# Fitting a minibinder to a lasso peptide biosynthesis protein

How does a small helical protein grip a surface made mostly of loops, where hydrophobic side chains lie among charges and exposed backbone? Any polar group it covers loses water and needs a new partner. That is the problem at this site on a lasso peptide biosynthesis protein from Hyphomicrobiales.

Target: MPDSLHAIAASVRTFLEPAWRHWQPGAKPPSKNTCGRSSLFLERVLRHEGYEARWTNGIPRLGEDAPELGPFGFFDGTRWESHAWVECDGLIVDVTADQFGAPPVLVTPTTDPRYGARTLDTASPEAVAARQRTVDELWRGWGTR

Starting binder, 63 residues: MKWEDVVGYSAKKQRAMLKGLSNDDLQEIADAAEEEYKNGKKYSKKDLIQLREVAYIVIQDNQ

Co-folded model of the target and the binder:
Amino acid sequence: MPDSLHAIAASVRTFLEPAWRHWQPGAKPPSKNTCGRSSLFLERVLRHEGYEARWTNGIPRLGEDAPELGPFGFFDGTRWESHAWVECDGLIVDVTADQFGAPPVLVTPTTDPRYGARTLDTASPEAVAARQRTVDELWRGWGTR
Amino acid sequence: MKWEDVVGYSAKKQRAMLKGLSNDDLQEIADAAEEEYKNGKKYSKKDLIQLREVAYIVIQDNQ
């Protein structure tokens, strides 16, 4: 199970790399600031493969109504970063955490303390709609790779 | 754009003002708001929380 997810994620990452370089020529690493679009596309690929994949987001918030610092997103060892990934069968599948110094493909339990999400902050219809054209374009290219 | 130029406006106005900034610049704004929240006395804490949150919303929009 994790080996299959890792293999698919690795193929998706290889496919995405030219798109990253096109979107942001010269970005270091090329994955920087692509996690929303990349993980939404990954969700579609994984769902097509039969997985119950779910696009997941976290942002680091200070909430007066929730006055604790909401440590959501990805913890890079020093700070919480705004981030998006896929959750599937109790696992996180992430192809863009190398922007934070993690391995390029990361498959790890949802209990991994580097990740935090609020259910209410993830996968809004607006966030999906904003990325749908890009994901549809990627999907067409994925089918002809 | 400096965070002092943005603090105190409505969230809707702030989102418009911050649109088009790089995520590095937006992160600087979020960090400055947090630092002033922890250590400053000049600005309303509610205004600083709002600015930081709006900066992160715009960061998310760009990802």

The binder meets the site with its third and fourth helices and its tail. Each step alters the working design, the best so far, and substitutions carry forward only where stated. All structures and binding effects here are computed, not measured.

## Step 1: tyrosine in place of Gln27, isoleucine in place of Glu34, leucine in place of Gln63

On helix 3, Gln27 rests against target Arg79 and Glu34 grazes target Leu62. The terminal Gln63 hydrogen-bonds to target Gly36, Arg37 and Ser82. Should we expect these substitutions to improve the binder?

Result: No, expect a decline. No reliable pose emerges, so contacts cannot explain it.

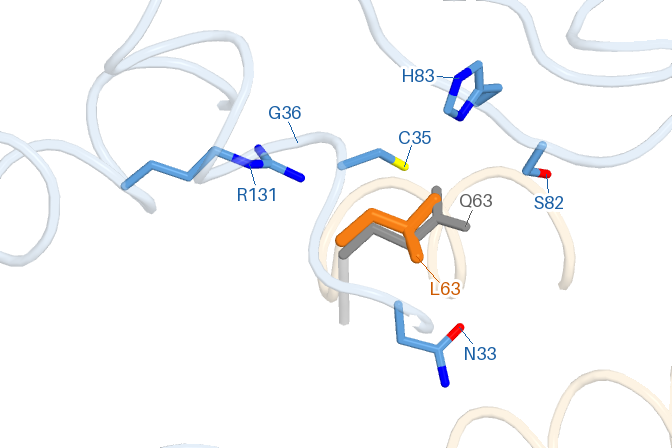
Leucine (orange) in place of Gln63 (gray), with target residues including Asn33 and Ser82 (blue). Here and below, any dashes link polar atoms that lie close in one sampled model; the text goes by what most predictions agree on, which may be fewer bonds.

## Step 2: lysine in place of Asp31, arginine in place of Lys46

Asp31, on helix 3, forms a salt bridge with target Arg79; Lys46, on helix 4, makes no lasting contact. Does this variant bind more or less avidly?

Result: Less avidly, by prediction. The salt bridge disappears, and facing arginine with another positive charge is the likely cost.

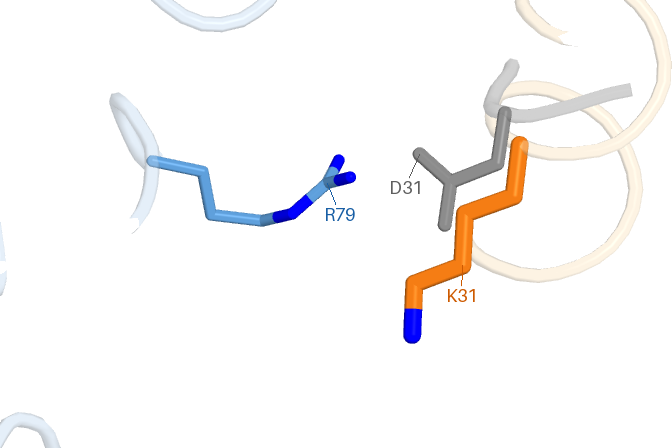
Lysine in place of Asp31, with target Arg79.

## Step 3: tyrosines in place of Asp24 and Gln27, tryptophan in place of Asp31

Along helix 3, Asp24 pairs with target Lys32, while Gln27 and Asp31 meet target Arg79. Is the aromatic version better, worse or the same?

Result: Far worse, as modelled. The pose is uncertain, but removing acidic partners for the target's positive charges plausibly hurts.

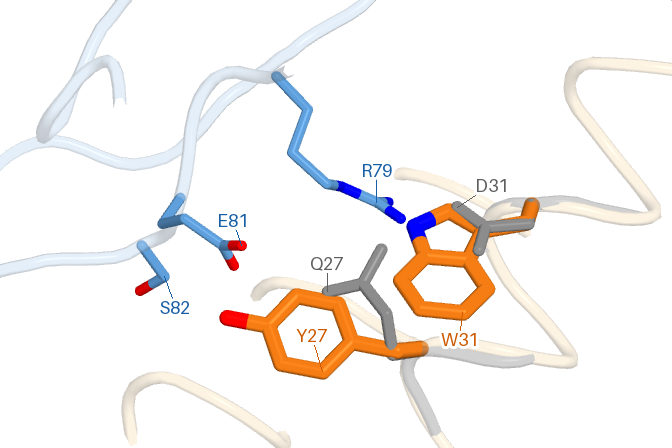
Tyrosine in place of Gln27 and tryptophan in place of Asp31, overlaid on the earlier pose with target Arg79 and Glu81.

## Step 4: glutamates in place of Asp24 and Gln63

Binder Asp24 bridges to target Lys32, and binder Gln63 nestles against target Asn33 and Cys35. Do glutamates bring stronger binding?

Result: No, predicted binding weakens greatly. Without a dependable pose the cause is unclear, though the tail's niche may suit an added charge poorly.

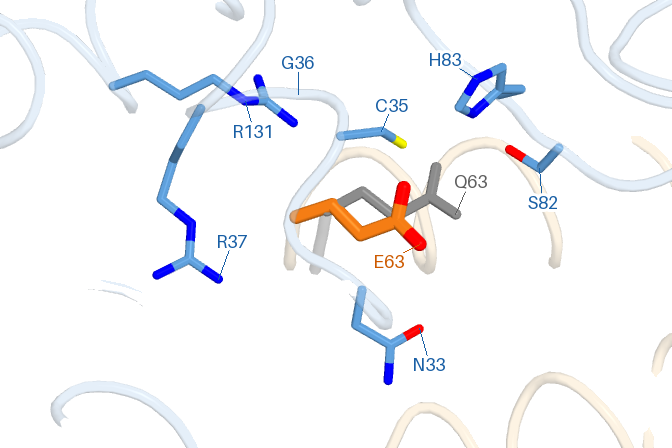
Glutamate in place of Gln63, with target Asn33, Cys35 and Ser82.

## Step 5: asparagine in place of Tyr37, leucine in place of Tyr56, glutamate in place of Gln60

Tyr37, on helix 3, touches target Leu62. On helix 4, Tyr56 covers target Ile59 and Pro60, and Gln60 meets target Ile59 and Arg131. Is binding tightened or loosened?

Result: Greatly loosened, by the look of the prediction. No trustworthy pose remains; lost aromatic packing is one possible cause.

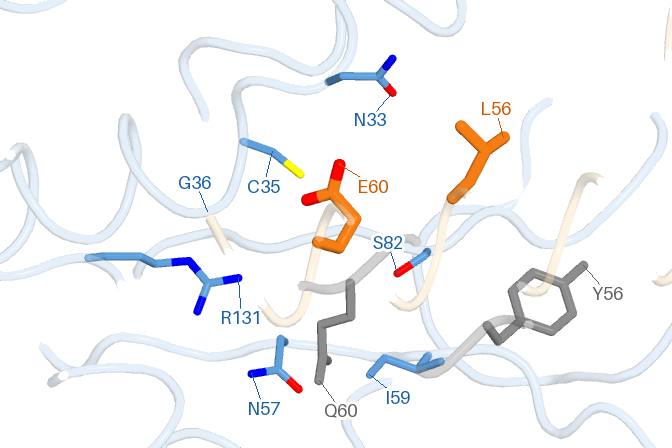
Glutamate in place of Gln60 and leucine in place of Tyr56, with target Ile59 and Arg131.

## Step 6: lysines in place of Ala16 and Gln27, valine in place of Ala33

Binder Gln27 leans on target Arg79; the alanines, on helices 2 and 3, lack steady contacts. How does affinity change?

Result: Predicted affinity rises, and all three substitutions carry forward. Binder Lys27 forms a salt bridge with target Glu81, and binder Tyr56 gains a hydrogen bond to target Arg79. The charge pair probably helps, though this step does not isolate it.

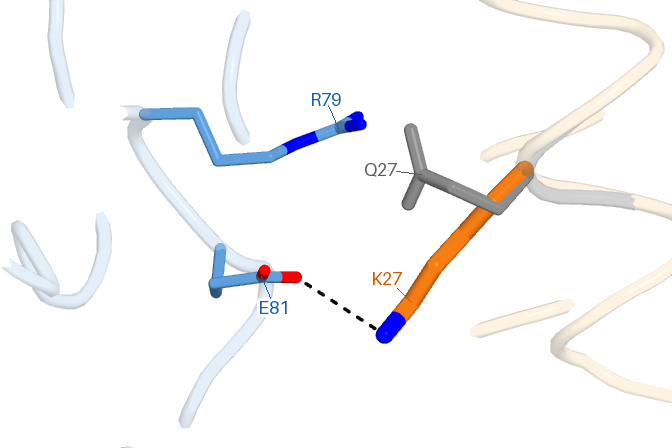
Lysine in place of Gln27, with target Arg79 and Glu81.

## Step 7: glutamine in place of Asp47, serine in place of Gln63

Asp47, on helix 4, has no regular partner; binder Gln63 bonds to target Gly36, Arg37 and Ser82. Should we expect improvement?

Result: Yes, improvement is expected, and both substitutions stay. The backbone of binder Ser63 bonds to target Cys35, Gly36 and Arg37, while binder Gln60 takes over target Ser82. A small side chain may let the tail settle closer, although removing the charge at 47 could also contribute.

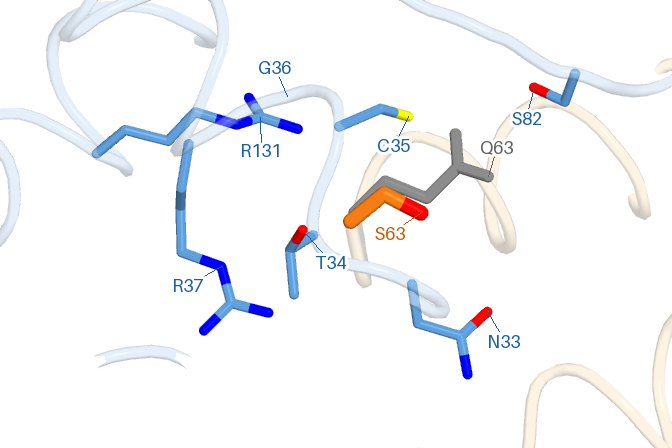
Serine in place of Gln63, with target Cys35, Gly36 and Arg37.

## Step 8: arginine in place of Tyr37, valine in place of Leu48, tryptophan in place of Glu53

Binder Tyr37 and, faintly, Leu48 touch target Leu62. Glu53, on helix 4, pairs with target Arg61. Does this variant bind more or less avidly?

Result: Less avidly, as computed. Binder Trp53 lies across target Pro60, Arg61 and Leu62, but the other new residues lose touch and the pose shifts. The added packing apparently cannot repay the lost salt bridge and tyrosine contact.

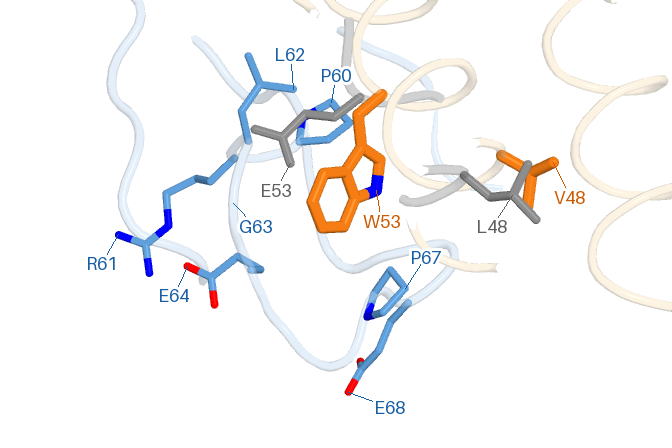
Tryptophan in place of Glu53 and valine in place of Leu48, with target Arg61 and Leu62.

## Step 9: tyrosine in place of Arg15, proline in place of Arg52, methionine in place of Ile57

Arg15, on helix 2, pairs with target Asp121. On helix 4, Arg52 touches target Leu62 and Ile57 touches target Ile59. Is the variant better, worse or the same?

Result: About the same, by prediction. Those contacts fade, while binder Glu34 and Tyr37 gain hydrogen bonds to the target's backbone, perhaps compensating.

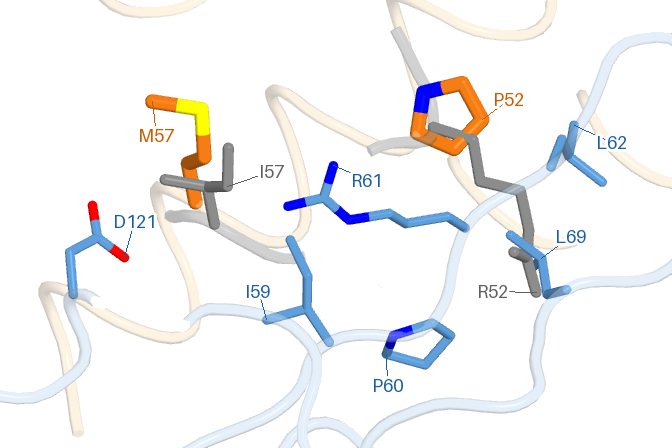
Proline in place of Arg52 and methionine in place of Ile57, with target Ile59 and Leu62.

## Step 10: proline in place of Ala11, tyrosine in place of Arg52, glutamine in place of Ser63

Ala11, on helix 2, makes no persistent contact. Binder Arg52 touches target Leu62, and binder Ser63 holds the backbone of target Cys35 through Arg37. Does stronger binding follow?

Result: Yes, stronger binding is predicted, and all three join the working design. Binder Tyr52 spans target Pro60, Arg61 and Leu62, and the restored Gln63 reclaims target Ser82. The ring's broad face is a plausible source of the gain.

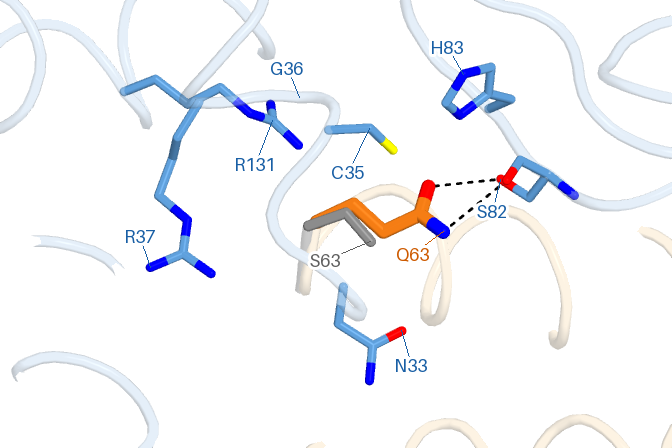
Glutamine in place of Ser63, with target Asn33, Cys35 and Ser82.

## Step 11: alanine in place of Pro11, glutamine in place of Lys27, phenylalanine in place of Tyr52

In the binder, Pro11 has no steady partner, Lys27 pairs with target Glu81, and Tyr52 covers target Pro60 through Leu62. Is binding tightened or loosened?

Result: Loosened, in the model. Phenylalanine keeps the ring's contacts, so suspicion falls on the lost salt bridge.

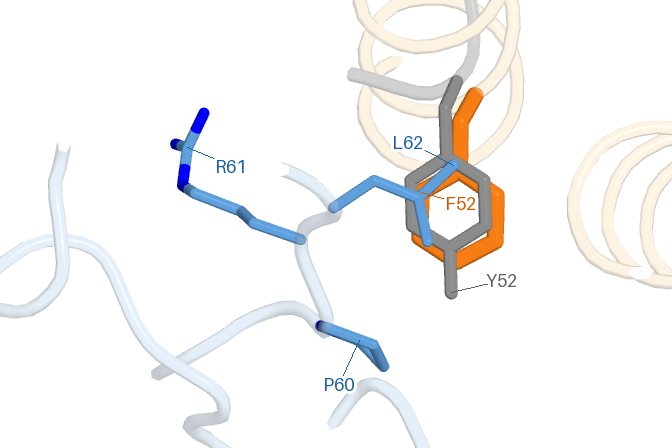
Phenylalanine in place of Tyr52, with target Pro60, Arg61 and Leu62.

## Step 12: tyrosine in place of Glu53, histidine in place of Ile59

Binder Glu53 pairs with target Arg61; the binder's own Ile59 brushes target Ser82. What happens to affinity?

Result: Computed affinity falls. Binder Tyr53 rests on target Ile59 and Arg61 but cannot form a salt bridge, and binder Gln63 releases target Ser82. Either loss could matter.

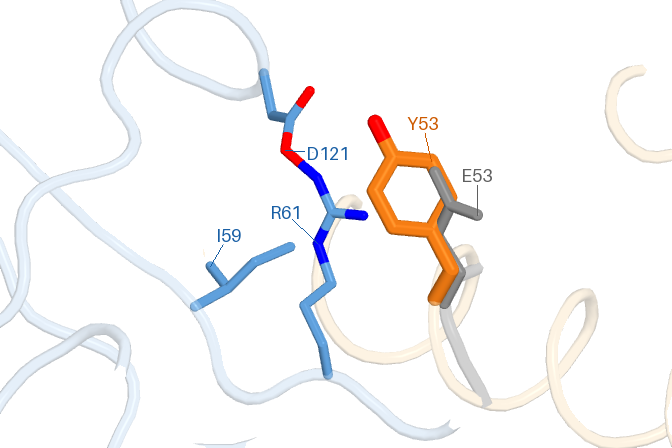
Tyrosine in place of Glu53, with target Ile59 and Arg61.

## Step 13: leucine in place of Tyr56, glutamate in place of Asn62

Binder Tyr56 touches target Ile59, Pro60 and Ser82 and hydrogen-bonds to target Arg79. Binder Asn62 skims target Asn33 and Arg37. Should we expect improvement?

Result: No, expect a steep decline. Leucine keeps target Ile59 and Pro60 but loses the polar partners, and other contacts loosen. Tyrosine's reach and hydroxyl probably matter, though the glutamate may share the blame.

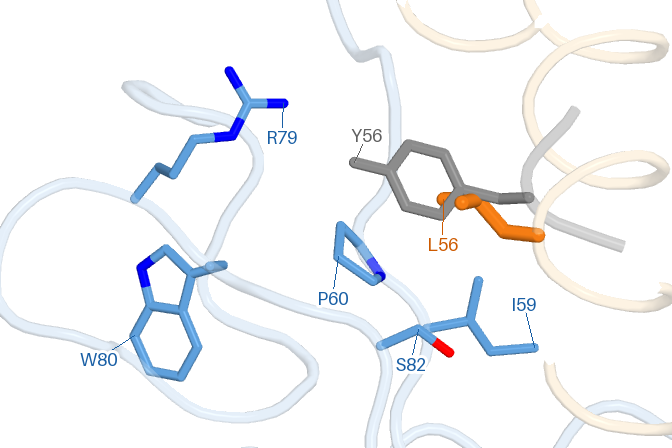
Leucine in place of Tyr56, with target Ile59, Pro60 and Arg79.

## Step 14: glutamine in place of Lys27, lysine in place of Tyr52, leucine in place of Gln60

In the binder, Lys27 pairs with target Glu81, Tyr52 covers target Pro60 through Leu62, and Gln60 meets target Ile59 and Arg131. Does this variant bind more or less avidly?

Result: Far less avidly, by prediction. Binder Leu60 adds packing against target Asn57 and His83. That seems outweighed by losing the salt bridge, the ring's coverage and binder Tyr56's bond to target Arg79.

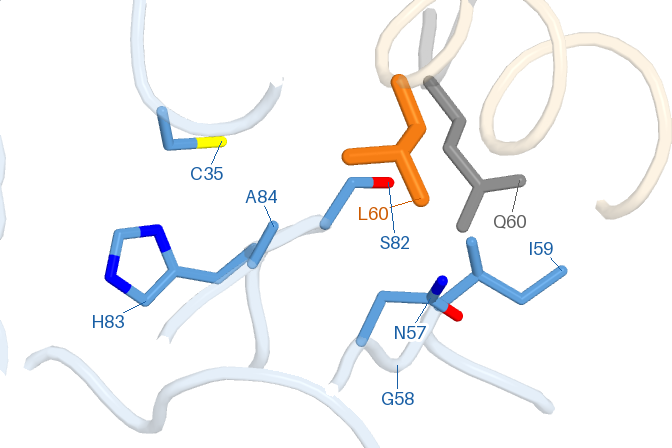
Leucine in place of Gln60, with target Asn57, Ile59 and His83.

## Step 15: alanine in place of Tyr52, tryptophan in place of Glu53, arginine in place of Tyr56

Together these helix 4 residues hold the target loop from Ile59 to Leu62. Is the variant better, worse or the same?

Result: Worse, as modelled. Alanine reaches only target Leu62, and arginine only target Pro60. Tryptophan trades the salt bridge for packing against target Ile59 and Arg61, apparently too little to replace both tyrosines.

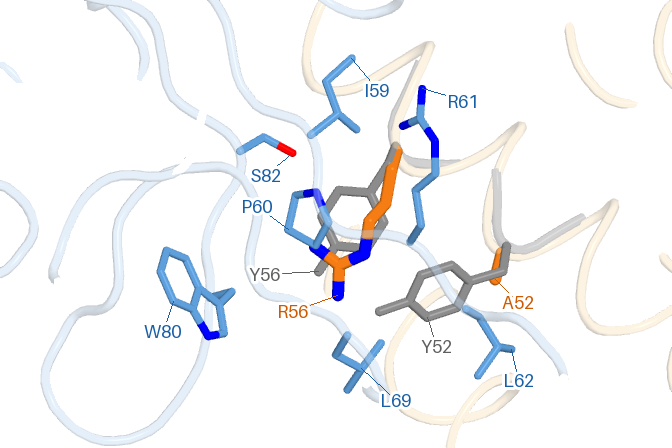
Arginine in place of Tyr56 and alanine in place of Tyr52, with target Pro60 and Leu62.

## Step 16: leucines in place of Ile49 and Ile57, serine in place of Asp61

On helix 4, Ile49 sits against target Leu62 and Gly63, while Ile57 and Asp61 graze target Ile59 and Arg131, respectively. Does stronger binding result?

Result: No; predicted binding roughly matches the working design's. Binder Leu49 loses target Gly63 but keeps target Leu62, suggesting that either hydrophobic shape serves.

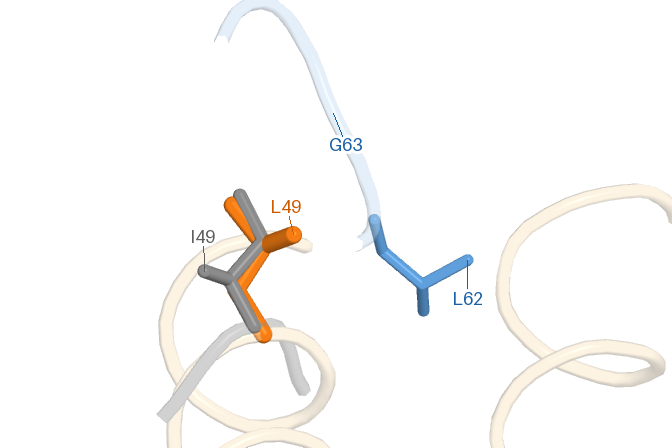
Leucine in place of Ile49, with target Leu62 and Gly63.

## Step 17: threonines in place of Asp31 and Ile49, glutamine in place of Glu34

Binder Asp31 pairs with target Arg79; binder Ile49 and, lightly, Glu34 touch target Leu62. Is binding tightened or loosened?

Result: Loosened, the prediction suggests. Binder Thr31 offers target Arg79 only a hydrogen bond, and binder Thr49 scarcely reaches target Leu62. New contacts, including binder Gln34 against target Leu69, seem insufficient compensation.

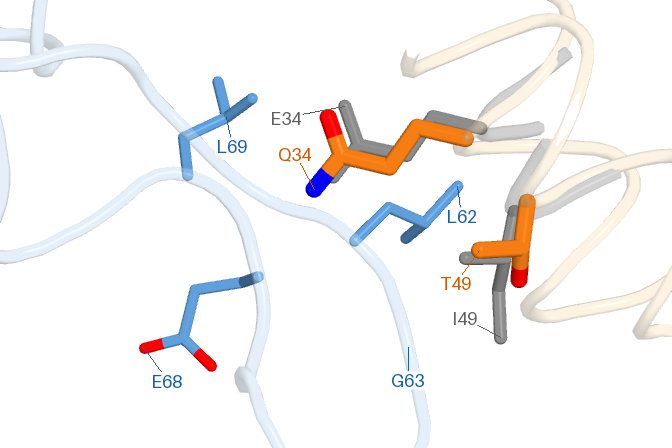
Glutamine in place of Glu34 and threonine in place of Ile49, with target Leu62 and Leu69.

## Step 18: threonine in place of Ser22, phenylalanine in place of Tyr52

Ser22, in a binder loop, has no stable contact; binder Tyr52 lies over target Pro60 through Leu62. How does affinity change?

Result: Predicted affinity stays about level. Phenylalanine preserves the packing, so the hydroxyl looks dispensable, which supports the salt bridge explanation for step 11.

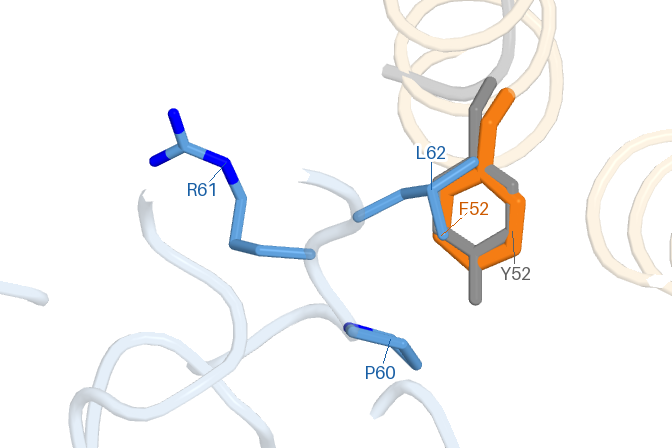
Phenylalanine in place of Tyr52, with target Pro60, Arg61 and Leu62.

## Step 19: glutamate in place of Pro11, asparagine in place of Lys27, arginine in place of Lys38

Of these binder residues, only Lys27 has a steady partner, target Glu81. Should we expect improvement?

Result: No, expect a decline. Asparagine merely brushes target Arg79, again pointing to the missing charge pair.

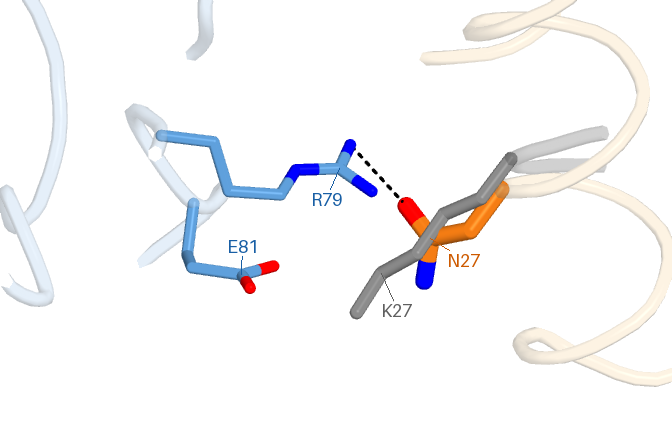
Asparagine in place of Lys27, with target Arg79 and Glu81.

## The final design and what this target wants

The best design comes from step 10 and is predicted to bind far better than the start. It carries Pro11, Lys16, Lys27, Val33, Gln47 and Tyr52, with Gln63 restored.

Final binder: MKWEDVVGYSPKKQRKMLKGLSNDDLKEIADAVEEEYKNGKKYSKKQLIQLYEVAYIVIQDNQ

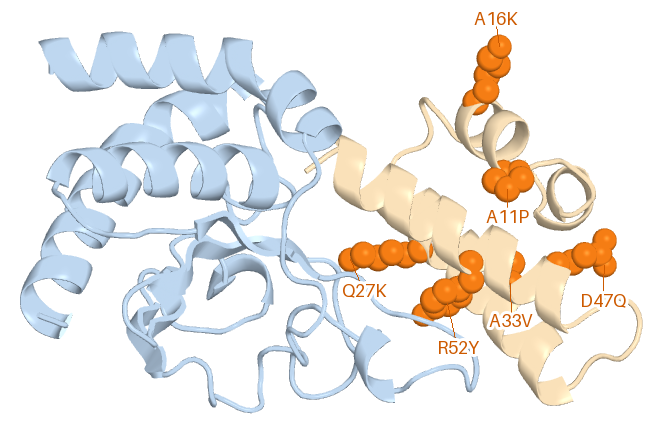
The final complex, with the target pale blue, the binder pale orange and side chains that differ from the start as orange spheres.

On binder helix 3, the predictions favor complementary charges: aspartates at 24 and 31 for target Lys32 and Arg79, and lysine at 27 for target Glu81.

Against the target loop from Ile59 to Leu62, they favor tyrosine at binder position 37, isoleucine or leucine at 49, an aromatic ring at 52 and glutamate at 53 for target Arg61. Tyrosine at 56 both covers this loop and bonds to target Arg79. Toward the tail, neutral polar residues fare best: glutamine at 60, and glutamine or serine at 63, whose backbone bonds to the target's.

Because substitutions come in groups, these preferences are inferences. Still, the predictions argue against trading the salt bridges at 24, 27, 31 and 53 for bulk, stripping the aromatic rings, or putting leucine or glutamate at 60 or 63.